Mutating a minibinder against molybdopterin-guanine dinucleotide biosynthesis protein B

The starting design is a 77-residue minibinder that lays two helices against its target, molybdopterin-guanine dinucleotide biosynthesis protein B from a Deltaproteobacteria bacterium.

Target sequence: MVTTRPPILLLAGYSSSGKTTLLEQILSGLTARGYRVATVKHTSKAVRMDEEGKDSWRHREAGAVATFLVAANGVAAYMEKDEKTGPDTLSPLCPEGTDLLLVEGFKGISGHPRIEVFGEGAEVTAPGPETILRVTAHDDLADHGNGIYSRDEVDGVVEAIAEKLLGG

Starting design: SPNFTPKERELQARYRKMHEELKEELEAAGELSFLKDALIDVQQIRNAHKKLLPGDKELQAAFDQLVAKVEERIRKR

The two are predicted to dock like this:
Amino acid sequence: MVTTRPPILLLAGYSSSGKTTLLEQILSGLTARGYRVATVKHTSKAVRMDEEGKDSWRHREAGAVATFLVAANGVAAYMEKDEKTGPDTLSPLCPEGTDLLLVEGFKGISGHPRIEVFGEGAEVTAPGPETILRVTAHDDLADHGNGIYSRDEVDGVVEAIAEKLLGG
Amino acid sequence: SPNFTPKERELQARYRKMHEELKEELEAAGELSFLKDALIDVQQIRNAHKKLLPGDKELQAAFDQLVAKVEERIRKR
Repeated sequence: MVTTRPPILLLAGYSSSGKTTLLEQILSGLTARGYRVATVKHTSKAVRMDEEGKDSWRHREAGAVATFLVAANGVAAYMEKDEKTGPDTLSPLCPEGTDLLLVEGFKGISGHPRIEVFGEGAEVTAPGPETILRVTAHDDLADHGNGIYSRDEVDGVVEAIAEKLLGG
Repeated sequence: SPNFTPKERELQARYRKMHEELKEELEAAGELSFLKDALIDVQQIRNAHKKLLPGDKELQAAFDQLVAKVEERIRKR
């Protein structure tokens, strides 16, 4: 219980490759199969973390380095990050029983399996050493024997993820 | 001067758009983790463009310059 951490799977692709839509489809497919999945989104944009004027926002404005809002229906967490913040430091924060941490971004780190996503007009390149699947926007480039799936074959991608990472 | 087919011109336009998107990604990348992401993206797109449109030397040079810029920013961190 204390040291259980979900496996980490990266979804790597450029911003217009369709990786966000693919991530949503993979998440939905894994959830429908009963897997508990947490996600990470790596973004360079400053985003509004909390609604201005709320108590939790006021805590942060007053200087809190982290604010946890515990409500009847869940927990929200607003935390300062540092240069160590990433999949490895976020994985231990997942709820107990989480089966997979699915990560959009952080593709420059090593040590974790990844899916490479290729958008429209892109050639499917040879896999890197940590690549378990490749997903292409072009149906005619699919080649299941080499772990290449089209964007239309999400069920196959989900099955491959479960088989390669979640069987045990 | 090279004669690109209509299909090649369509691909060329798509890669020019990708080049602009990659420049925006690099401009937004304020941290090493984002710079590393940007480098992987630029290298992937440059390599695909070079293979699909080997005669498009002007855009090849633009991609090479962008790779060098990302690499320099990583080195300076």

The binder's first helix reaches the target's loops at Y14, S16, E120 and G121. Its second helix runs from the target's H42, past K107 and Y14, to E123. Between the helices, the binder's E31 forms a salt bridge with the target's K81.

All structures and effects on binding here are a model's educated guesses, not measurements. Each step mutates the running best and is compared with it.

1. Q: What do R14T/F34L, one in each helix, do? A: The pair is predicted to be harmless, with no clear gain. The binder's R14 had a salt bridge with the target's E120, and threonine makes no lasting contact. Leucine at 34 still lies against the target's H42 and S44 but loses T43. Neither lost contact seems essential, and the starting design stays.

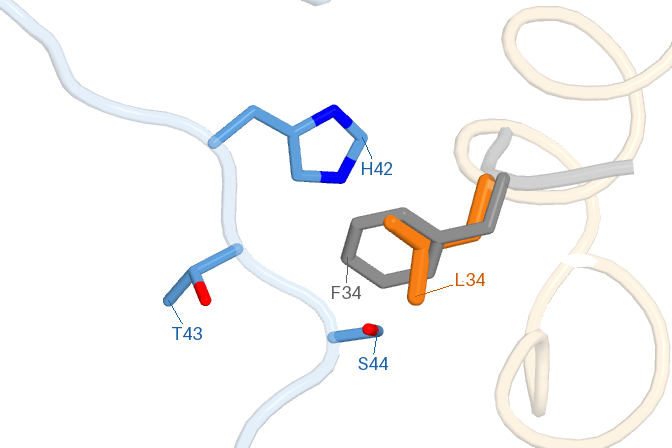
F34L beside the target's H42, T43 and S44, with the old side chain gray, the new one orange and target residues blue. Each close-up shows one of several predicted models, with close polar atoms joined by dashes; a bond that most other predictions lack is treated as absent in the text.

2. Q: How does I40Y/A48G, in the second helix, fare? A: Predicted binding is much stronger. Isoleucine at 40 rested against the target's K107. Tyrosine keeps that contact, reaches the target's A12 and hydrogen bonds to its E116, although the binder's D37 loses some backbone bonds nearby. Position 48 only grazes the target before and after, so the tyrosine is the likelier cause. Both mutations enter the running best.

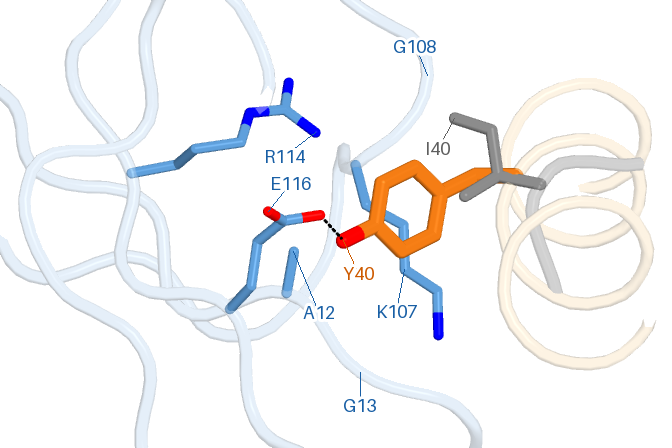
I40Y with the target's A12, G13, K107 and E116.

3. Q: What about D41L/I45L, a helical turn apart? A: This pair is expected to hurt and is dropped. Both leucines touch the target's Y14, as their predecessors did, but L41 cannot keep the aspartate's salt bridge to the target's K107. The missing charge is a plausible cause, though the new shape at 45 could also matter.

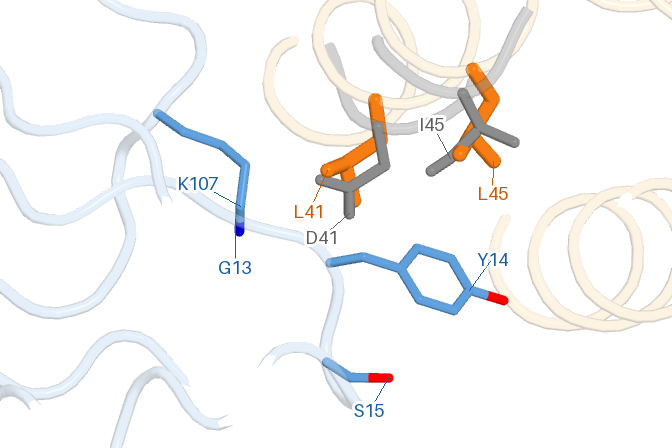
D41L/I45L with the target's Y14 and K107.

4. Q: What follows from Y40D/N47G in the second helix? A: Predicted affinity is far lower, and the model cannot place the binder reliably. Aspartate lacks the ring that lay against the target's A12 and K107, and it would bring negative charge toward the target's E116. The binder's N47 only brushed the target's T125, so suspicion falls mainly on position 40.

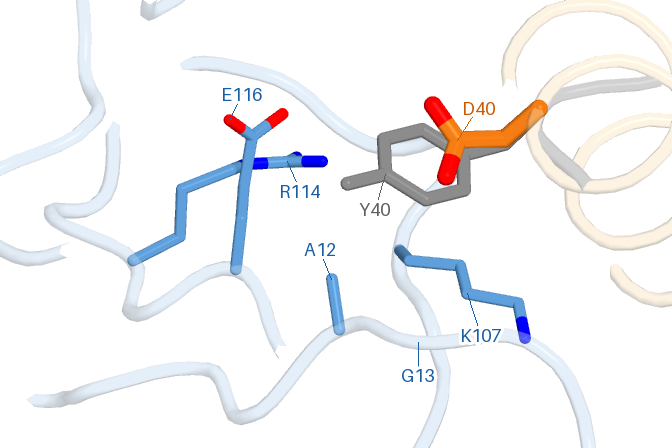
Y40D with the target's A12, K107 and E116.

5. Q: How about D37E/N47D, on the same helix? A: The pair is predicted to be harmful. Glutamate keeps D37's hydrogen bonds to the target's H42 and K107 backbone and adds one to the F106 backbone, while the binder's D41 lies less snugly against K107. Position 47 stays peripheral. These contacts don't clearly explain the loss, and the running best stands.

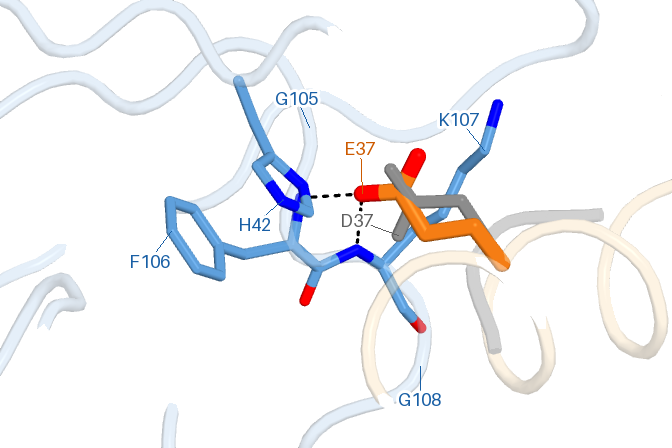
D37E with the target's H42, F106 and K107.

6. Q: What happens with Y40M alone? A: Predicted binding is weaker. Methionine retains contact with the target's K107 but gives up A12 and the hydrogen bond to E116. The binder's D37 recovers backbone bonds without making up the difference. This single mutation suggests that tyrosine's ring and hydroxyl offer more than a flexible hydrophobic chain can, and Y40 stays.

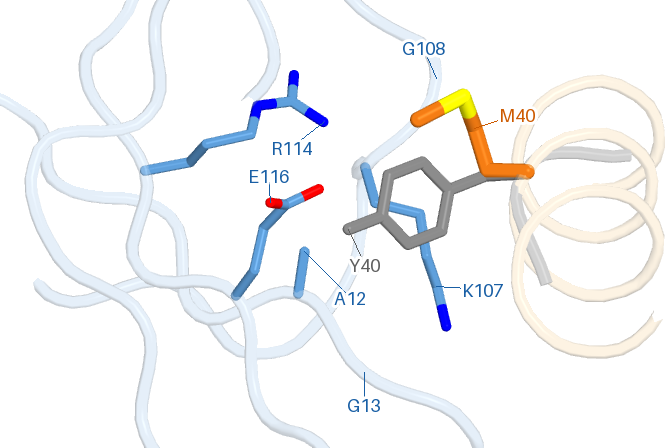
Y40M with the target's A12, K107 and E116.

7. Q: What do M18W/E31V, in the first helix and the following loop, do? A: They are predicted to destabilize the complex severely, leaving no dependable binding position. The binder's M18 lay against the target's Y14, and its E31 paired with the target's K81. Tryptophan may be too bulky, and valine cannot form a salt bridge, but the two effects can't be separated.

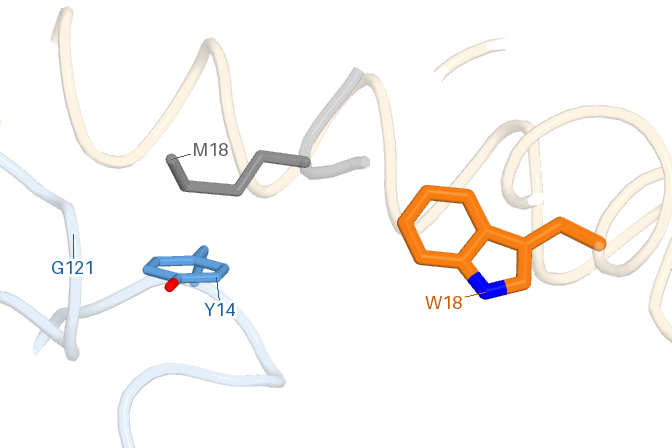
M18W near the target's Y14 and G121, with the variant laid onto the earlier design's pose.

8. Q: And N47G/L52Y, toward the end of the second helix? A: Predicted affinity is higher. Leucine at 52 sat against the target's E123, whereas tyrosine lightly skims E120, A122, E123, H138 and L141. Position 47 remains marginal. The binder's Y15 and Q44 gain contact with the target's G121 and A122 respectively, so the binder may settle better against this loop. Neither mutation can take sole credit, and both are carried forward.

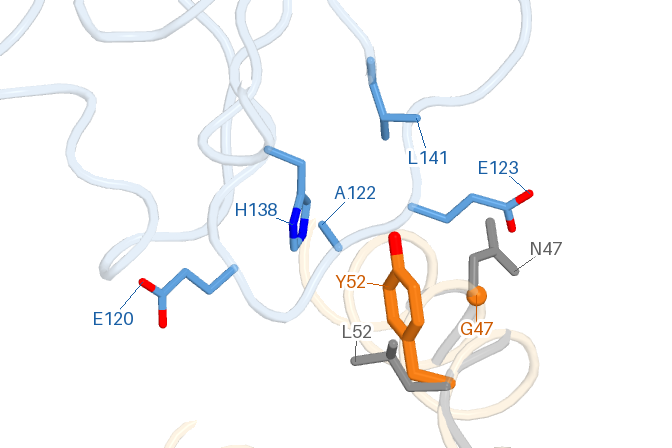
L52Y/N47G with the target's E120, A122, E123, H138 and L141, the old binder laid onto the new pose.

9. Q: How does F34L/D37T, early in the second helix, turn out? A: It is expected to hurt badly, and the binder's placement becomes uncertain. F34L was tolerated in step 1, albeit in a different background, which points toward D37T. Threonine is uncharged and branched, and may be unable to reproduce aspartate's hydrogen bonds to the target's H42 and K107 backbone.

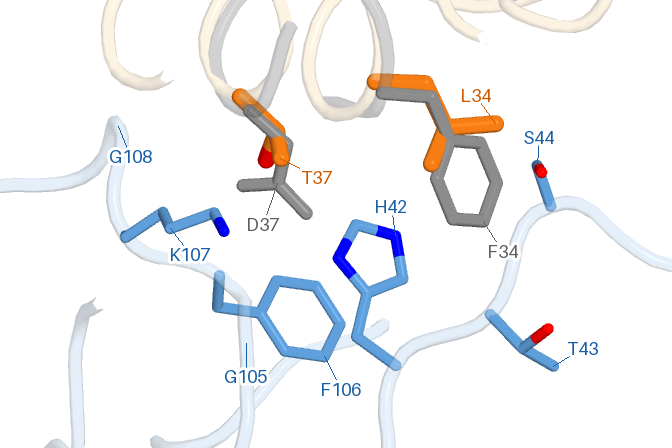
D37T/F34L with the target's H42, T43, S44 and K107.

10. Q: What is the effect of F34Q/I45T, both in the second helix? A: Predicted binding is far weaker. Glutamine hydrogen bonds to the target's T43 backbone and touches S44, but loses phenylalanine's contact with H42. Threonine only grazes the target's Y14, where isoleucine sat firmly, and the binder's Y15 and Q44 lose contacts too. Trading hydrophobic surface for polar groups probably costs more than it returns.

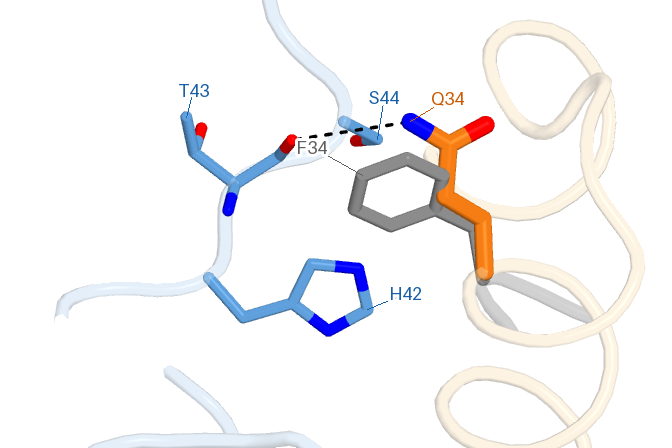
F34Q with the target's H42, T43 and S44.

11. Q: What does S33N do near the start of the second helix? A: Predicted affinity is essentially unchanged. Serine's hydrogen bond to the target's H42 gives way to asparagine's contact with the target's F106. The exchange looks even, and the running best keeps serine.

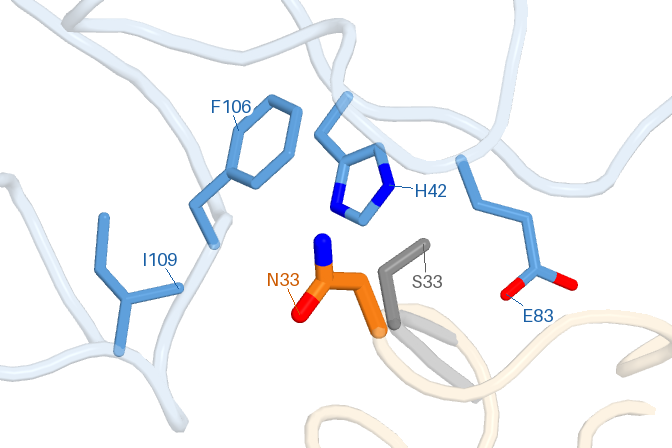
S33N with the target's H42 and F106.

12. Q: What about D41T/Y52L, along the same helix? A: The pair is predicted to be very harmful. Threonine still touches the target's Y14 but replaces the salt bridge to K107 with a hydrogen bond. Leucine at 52 returns to touching E123, and the binder's Q44 loses its bonds to the backbone of the target's Y14 and V117. Leucine served in earlier designs, so the lost charge is suspect, as in step 3.

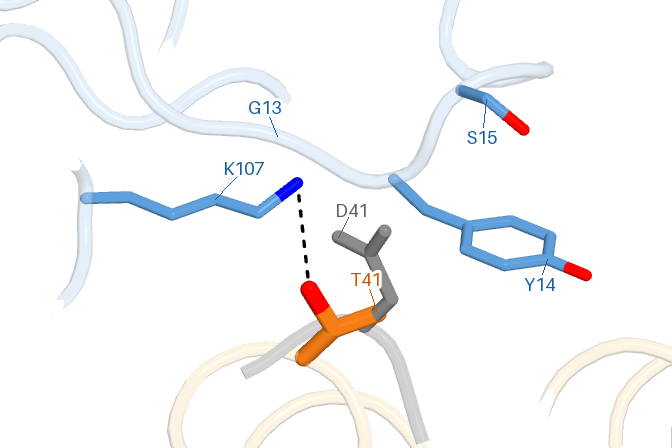
D41T with the target's Y14 and K107.

13. Q: How does R14K/K50R, one in each helix, fare? A: Predicted binding stays about level. Lysine at 14 preserves the salt bridge with the target's E120, and neither side chain at 50 makes lasting contact with the target. Both swaps conserve charge, and neither is kept.

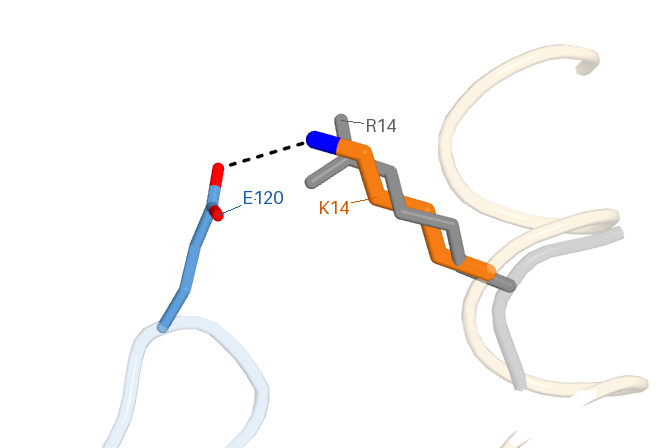
R14K with the target's E120.

14. Q: What happens with R14M in the first helix? A: It is predicted to stabilize the complex and joins the running best. Methionine lies against the target's E120 instead of forming a salt bridge. Threonine and lysine brought no gain in their paired steps, so a long, uncharged side chain may suit this spot best, perhaps because an exposed salt bridge is worth little.

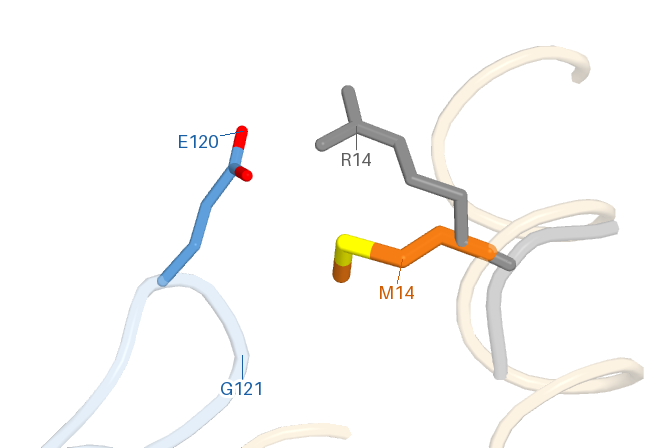
R14M with the target's E120 and G121.

15. Q: What do M18V/I45N, one in each helix, do? A: Predicted affinity falls sharply. Both positions still touch the target's Y14, but valine is shorter than methionine and asparagine is polar, so they probably cover the ring less well. The binder's Y15 and Q44 also lose the contacts gained in step 8. The pair is dropped.

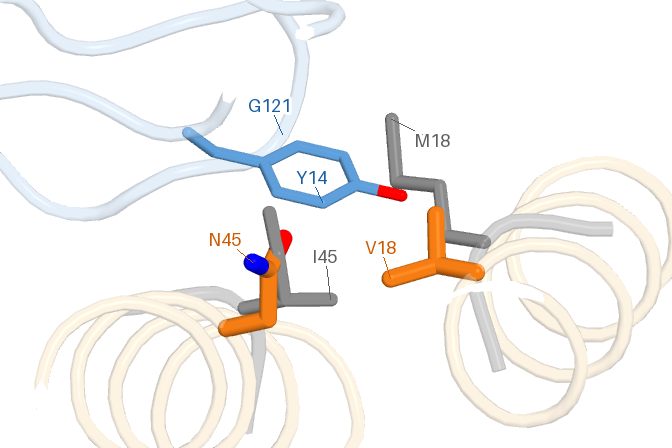
M18V/I45N with the target's Y14 and G121.

16. Q: How does Y40L/I45W, in the second helix, turn out? A: Predicted binding is much weaker. Leucine keeps contact with the target's K107 but loses A12, G13 and E116. Tryptophan still meets the target's Y14, yet the binder shifts, and its M14 and Y15 let go of the target's E120 and G121. The missing tyrosine and the added bulk may both contribute.

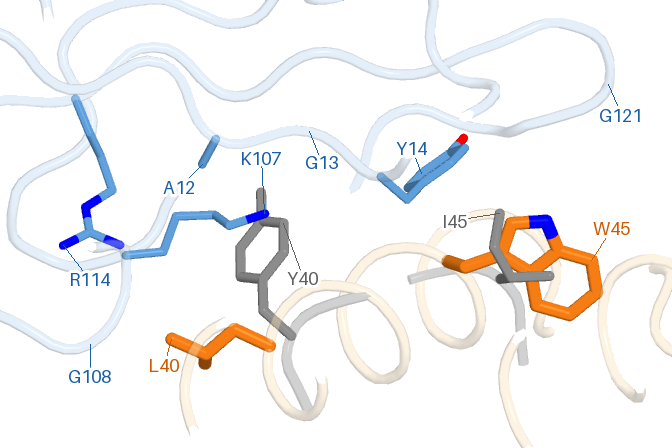
Y40L/I45W with the target's A12, G13, Y14 and K107.

The best design overall comes from step 14 and carries R14M/I40Y/N47G/A48G/L52Y. Its modelled interface is confident, and its predicted binding is far stronger than the starting design's.

Final design: SPNFTPKERELQAMYRKMHEELKEELEAAGELSFLKDALYDVQQIRGGHKKYLPGDKELQAAFDQLVAKVEERIRKR

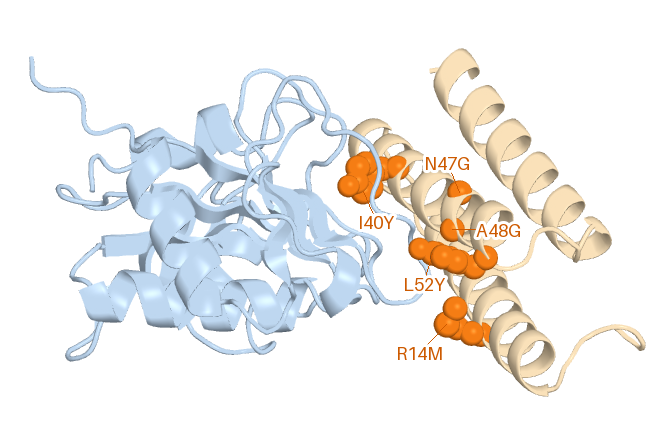
The whole final complex, with the target pale blue, the binder pale orange and side chains that differ from the start as orange spheres.

So what does this target want from a binder? The predictions favor tyrosine at binder position 40, lying against the target's A12, G13 and K107 and bonding to E116. They favor aspartates at 37 and 41, one for the target's H42 and K107 backbone, the other for K107's charge. Around those, they favor medium-sized hydrophobic side chains, M18 and I45, against the target's Y14, and a hydrophobic residue at 34 beside its H42. Along the target's loop from E120 to E123, they favor methionine at 14 and, less certainly, tyrosine at 52 together with glycine at 47.

Binder positions 33 and 50 appear tolerant of the similar residues tried. The predictions argue against replacing Y40 and, on the evidence of paired mutations, against removing the charges at 31, 37 or 41, making 34 or 45 polar, or crowding the target's Y14 with tryptophan.